The target was a DUF3168 domain-containing protein from Sphingomonadaceae.

Target sequence: MIAQAPIVARLLAAGFNHAEGVLEFAGLSEAPRVSPALFVVPERESAGANTLGAGAVDQKITEIFNVVVVVRTERRPGAVNEALGEAIGAVETALAGWMHPDASSHCQIAGGRLLSTDGQRVAWAMSFSVSRHFRKVSQ

Starting nanobody, numbered sequentially along the chain: EVQLVESGGGLVQPGGSLRLSCAASGGTIEGNFVGWFRQAPGKEREFVAAINAGFGLTAYADSVKGRFTISADNSKNTAYLQMNSLKPEDTAVYYCAKISFLFEFDWGQGTLVTVSS

Everything said here about structures and binding comes from computational prediction, not from measurement.

The first mutant, F33T/S100D/F101G/F103W, was predicted to destabilize the complex relative to the starting design, which remained the baseline. Three binder phenylalanines had all touched target Phe25, with Phe101 also reaching Val68 and Leu115, and Phe103 reaching Phe39 and the loop around Pro32. The mutant could not be placed reliably, so lost hydrophobic contact was only a plausible explanation.

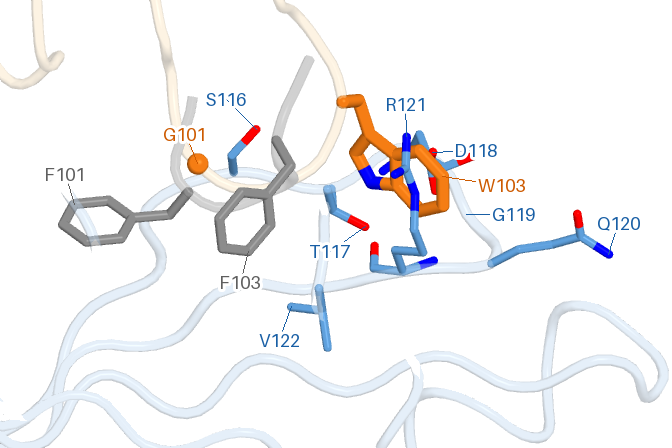
F103W and F101G overlaid on the baseline pose near target Ser116 to Val122, with old side chains gray, new ones orange and target residues blue. The close-ups each come from a single predicted structure, whose polar contacts are dashed; the text goes by what most predictions agree on, which may be fewer bonds.

F55L alone was computed to be unfavorable and was dropped. In CDR2, Phe55 had rested against target Val41 and Asn66. Leucine kept the hydrophobic character with less bulk, but no dependable binding geometry emerged to show what had changed.

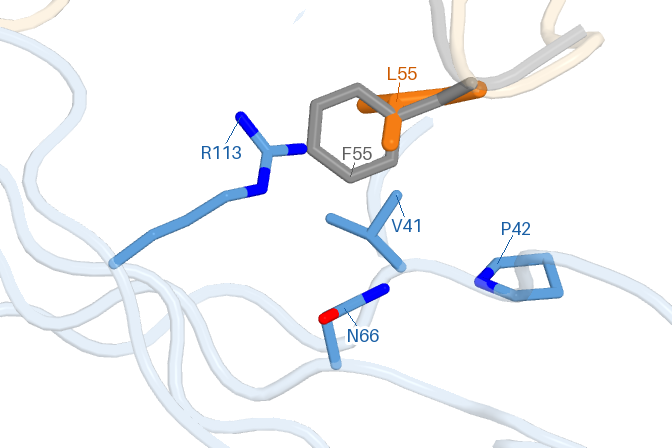
F55L overlaid on the baseline pose beside target Val41, Pro42, Asn66 and Arg113.

F55L/L57Y/S100T/L102F was predicted to stabilize the complex and became the baseline. Leu55 now held target Val41 and Asn66 and added Leu115, while Tyr57 added Leu23 and Val41 to the old leucine's contacts with Val22 and Pro42. In CDR3, Phe102 gave up a backbone hydrogen bond to target Arg121 but reached Val70 and Ala123; Thr100 made no consistent contact. The backbone of binder Gly54 also gained a hydrogen bond to target Arg113. Broader hydrophobic coverage probably helped, though no single mutation could be credited, and the effect of leucine at 55 evidently depended on its company.

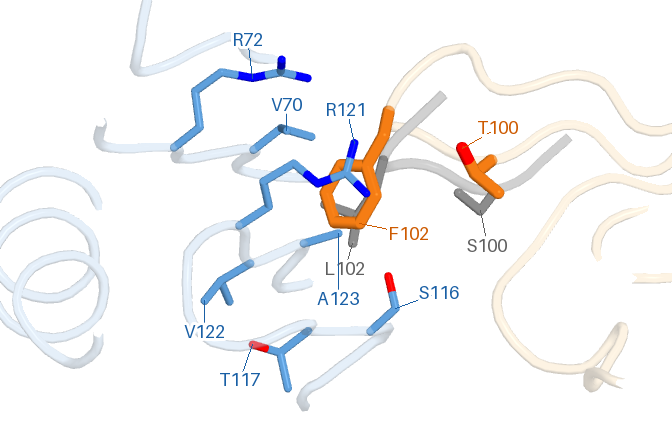
L102F and S100T, with target Val70, Ser116, Arg121 and Ala123 among the residues drawn.

A53S was computed to be favorable and was carried forward. Neither alanine nor serine at this CDR2 position touched the target consistently. Binder Phe102 picked up target Ser116, but the contacts did not really explain the gain.

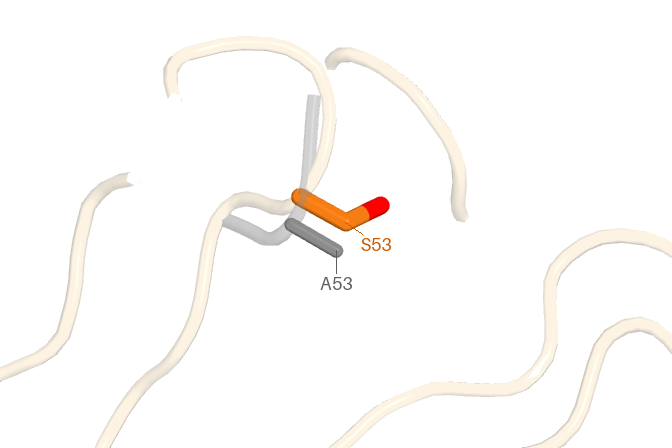
A53S, with no target residue close enough to be drawn.

G54A/I99K was predicted to destabilize the complex severely and was set aside. Binder Gly54 had supplied the backbone hydrogen bond to target Arg113, and Ile99 in CDR3 had leaned on target Phe25. With no trustworthy model of the bound mutant, neither the added methyl group nor the new charge could be singled out.

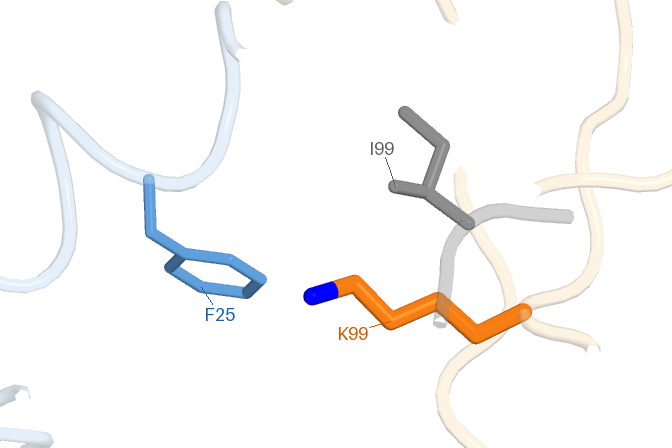
I99K beside target Phe25.

For V34Y/F101V/F102E/F105L, the computed effect was strongly unfavorable, and the baseline stood. Binder Phe101 had covered target Phe39, Val68, Val70 and Leu115, and Phe102 had lain between Val70 and the strand carrying Ala123. Val34 and Phe105 had smaller roles, at target Phe25 and Ser29 respectively. The mutant's position was uncertain, but shrinking one central ring and replacing the other with a carboxylate likely left this nonpolar surface poorly covered.

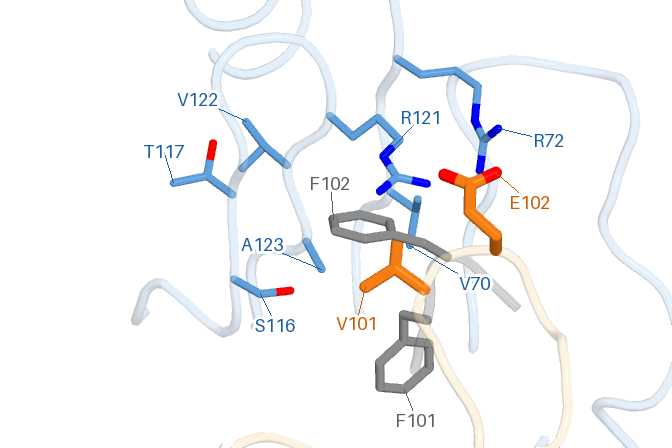
F101V and F102E overlaid on the baseline pose near target Val70, Arg121 and Ala123.

G56R/F103G was predicted to stabilize the complex and became the new baseline. Where Gly56 had only grazed target Glu43, arginine lay against it and formed a salt bridge, despite the nearby positive charge of target Arg44. Removing the Phe103 ring sacrificed most of its contact with the target's Leu28 to Pro32 loop and Phe39. However, binder Ile99 and Phe101 both gained target Leu28, and Phe101 also gained Ala123. The salt bridge, a closer fit of CDR3, or both could have been responsible.

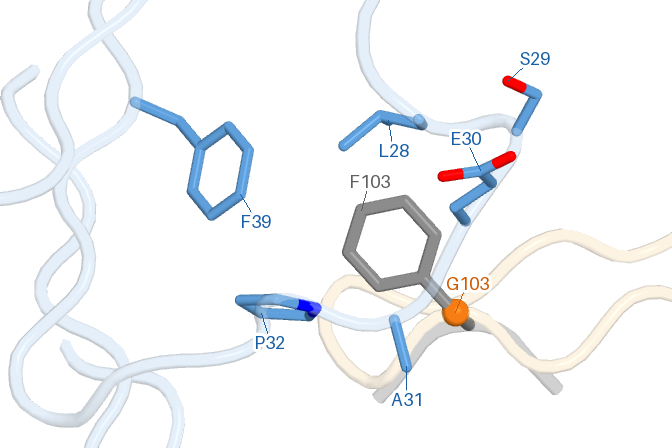
F103G beside target Leu28 to Pro32 and Phe39.

I99K by itself was computed to be essentially neutral and was not kept. Like isoleucine, the lysine contacted target Phe25 and Leu28, presumably through its aliphatic stem, and it added a hydrogen bond to the Leu28 backbone. Binder Phe37, Ala97 and Phe105 gained contacts around target Phe25 and Ala26, while Phe101 lost Leu28. Lysine was therefore tolerated here, at least on this baseline.

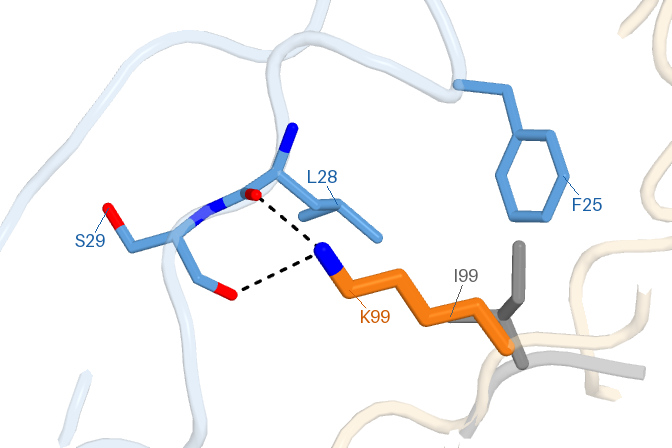
I99K with target Phe25, Leu28 and Ser29.

G54A/R56S/Y57S/E104G was computed to be unfavorable and was discarded. Ala54 preserved the backbone bond to target Arg113, but binder positions 56 and 104 lost their salt bridges to Glu43 and Arg121. Ser57 exchanged the tyrosine's packing against target Val41 and Pro42 for a hydrogen bond to the Pro42 backbone, and Leu55 slipped off Asn66 and Val68. New backbone hydrogen bonds from Gly104 to target Leu28 and Ser29, along with some new packing elsewhere, apparently did not compensate.

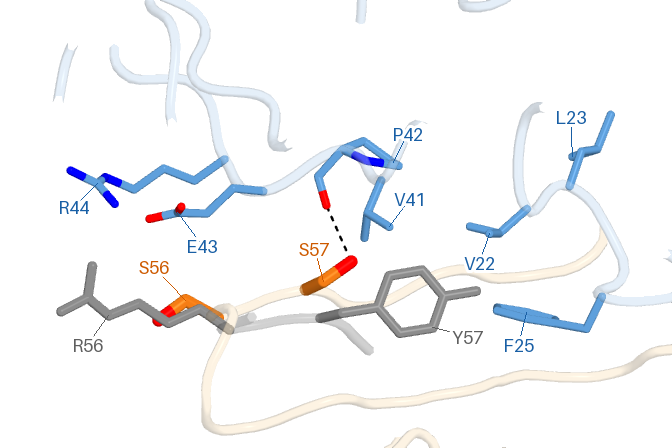
Y57S and R56S near target Val41, Pro42, Glu43 and Arg44.

In CDR1, G31T was predicted to destabilize the complex, leaving the baseline unchanged. Glycine had brushed target Leu115 and Ser116, and threonine brushed only Leu115. Meanwhile, binder Leu55 lost target Val68, and Phe101 lost Leu28 and Ala123, suggesting that a branched side chain at this edge disturbed the seating of the core.

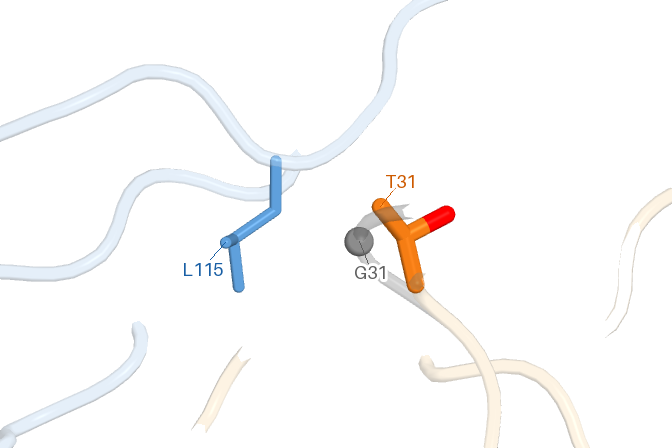
G31T beside target Leu115.

A50M/Y57W/F102D/G103F was computed to be unfavorable and was not adopted. Met50 kept the alanine's contact with target Phe25, and Trp57 added Val22. Asp102 formed a salt bridge with target Arg121 but surrendered the rest of the ring's contacts, including Val70 and Ala123. The restored Phe103 met target Ser29 to Ala31, while binder Phe33, Ile99 and Phe101 all lost Leu28. This fitted the idea that a ring at 103 kept its neighbors from Leu28, although the loss of Phe102 may have mattered as much.

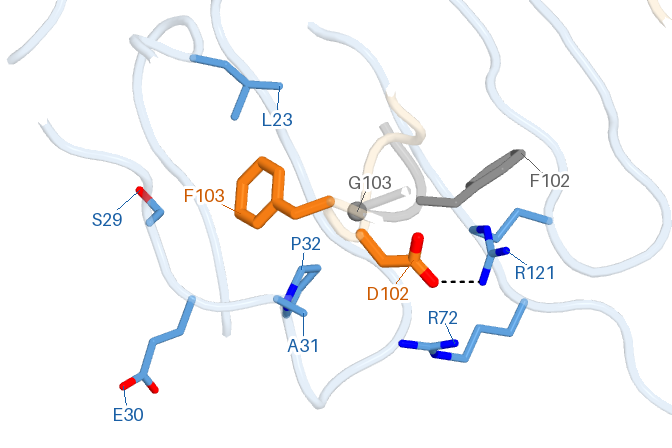
F102D and G103F with target Ser29 to Pro32, Arg72 and Arg121.

A large destabilization was predicted for L55N/R56K, which was dropped. Binder Leu55 had sat among target Val41, Asn66, Val68 and Leu115, with Arg56 paired to Glu43. The mutant could not be docked with confidence. Since lysine retained the charge, the polar asparagine in a mostly nonpolar site was the likelier cause, though this was not isolated.

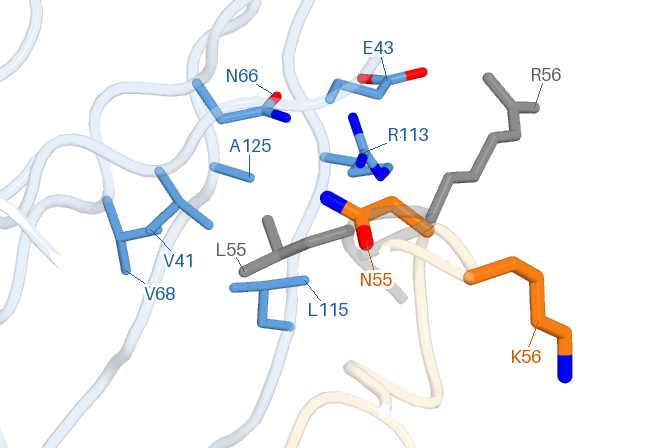
L55N and R56K overlaid on the baseline pose near target Val41, Glu43, Val68 and Leu115.

N52H/I99K was computed to be unfavorable and was passed over. In CDR2, His52 reached target Leu115, where asparagine had made no lasting contact. Lys99 stayed against target Phe25 and hydrogen bonded to the Phe25 and Ser29 backbone, but both it and Phe101 lost Leu28. As I99K alone had been neutral, the histidine or the combination was probably responsible.

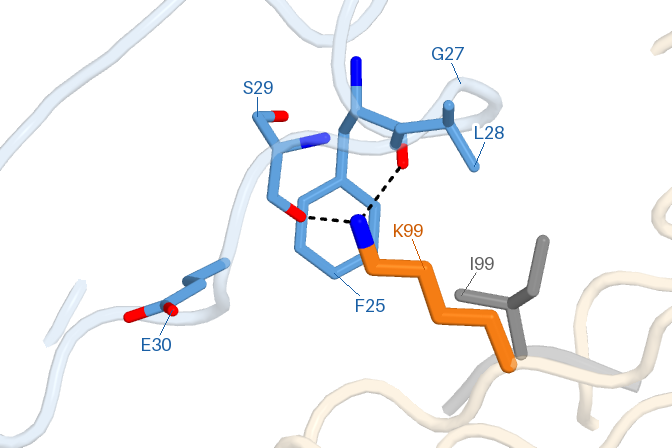
I99K beside target Phe25, Leu28 and Ser29.

L55K/R56W was predicted to be strongly destabilizing and was rejected. No reliable bound arrangement was found. Tryptophan could not replace the arginine's salt bridge to target Glu43, and lysine would have brought a charge into the leucine's hydrophobic site, near target Arg113. Either could have been costly.

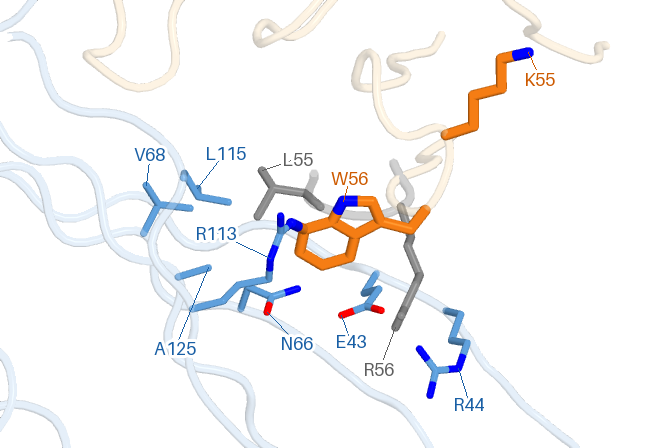
R56W and L55K near target Glu43, Val68, Arg113 and Leu115.

The computed effect of L55A/F102W was highly unfavorable, so the baseline held. Ala55 only skimmed the target surface that leucine had filled. Trp102 kept target Ser116, Thr117, Arg121 and Val122 but lost Val70 and Ala123, and binder Ile99 lost Leu28. Both new residues were hydrophobic, which suggested that size and shape mattered too.

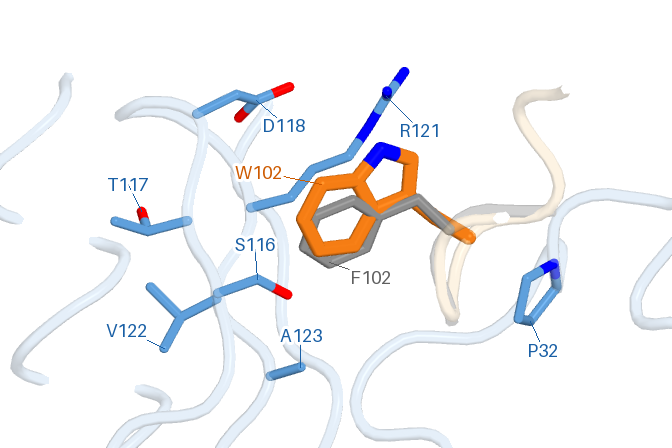
F102W with target Ser116, Thr117, Arg121 and Ala123.

G54D was predicted to destabilize the complex and was not retained. The aspartate formed a salt bridge with target Arg113 in place of the glycine's backbone hydrogen bond, and binder Tyr57 gained Val22. The charge pair may not have repaid the lost bond and the cost of desolvating a carboxylate.

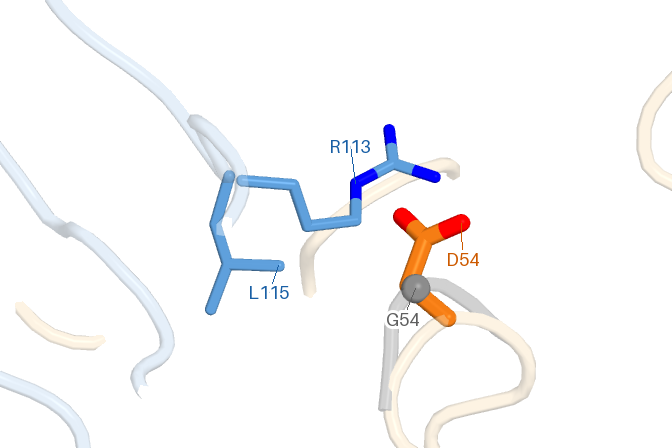
G54D with target Arg113 and Leu115.

The best design overall thus carried A53S/F55L/G56R/L57Y/S100T/L102F/F103G. It was computed to be far more favorable than the start, although its interface was modelled with only moderate confidence.

Final sequence: EVQLVESGGGLVQPGGSLRLSCAASGGTIEGNFVGWFRQAPGKEREFVAAINSGLRYTAYADSVKGRFTISADNSKNTAYLQMNSLKPEDTAVYYCAKITFFGEFDWGQGTLVTVSS

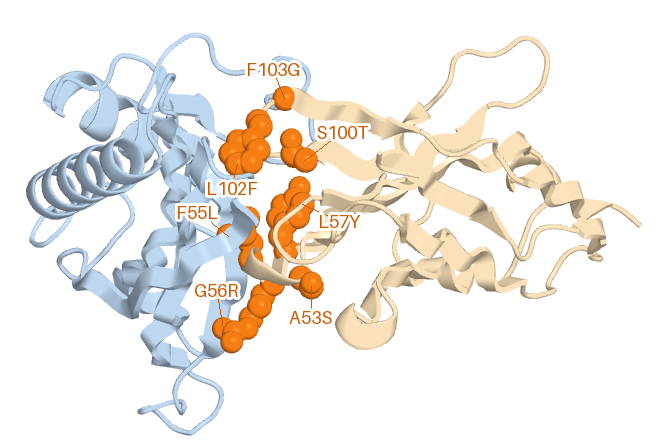
The final complex, with the target pale blue, the binder pale orange and the side chains that differ from the start as orange spheres.

Taken together, the predictions favored well-fitted hydrophobic coverage of the target's strands: binder Leu55 among Val41, Val68 and Leu115, Tyr57 over Val41 and Pro42, Phe101 across Phe39, Val68 and Val70, and Phe102 reaching Val70 and Ala123. The target's Phe25 and Leu28 loop was held by binder Phe33 and Ile99, with Phe37 and Ala50 also meeting Phe25; lysine was an acceptable substitute at 99 in the final background. Around this core, the preferred design paired binder Arg56 with target Glu43, Glu104 with Arg121, and the Gly54 backbone with Arg113, and it had glycine at 31 and 103.

The predictions argued against threonine at 31 and aspartate at 54. On the less direct evidence of combined mutations, they also disfavored polar or very small residues at 55, acids or tryptophan at 102, and smaller side chains at 101. A new salt bridge or hydrogen bond was generally not predicted to help when it came at the expense of existing packing or a backbone bond.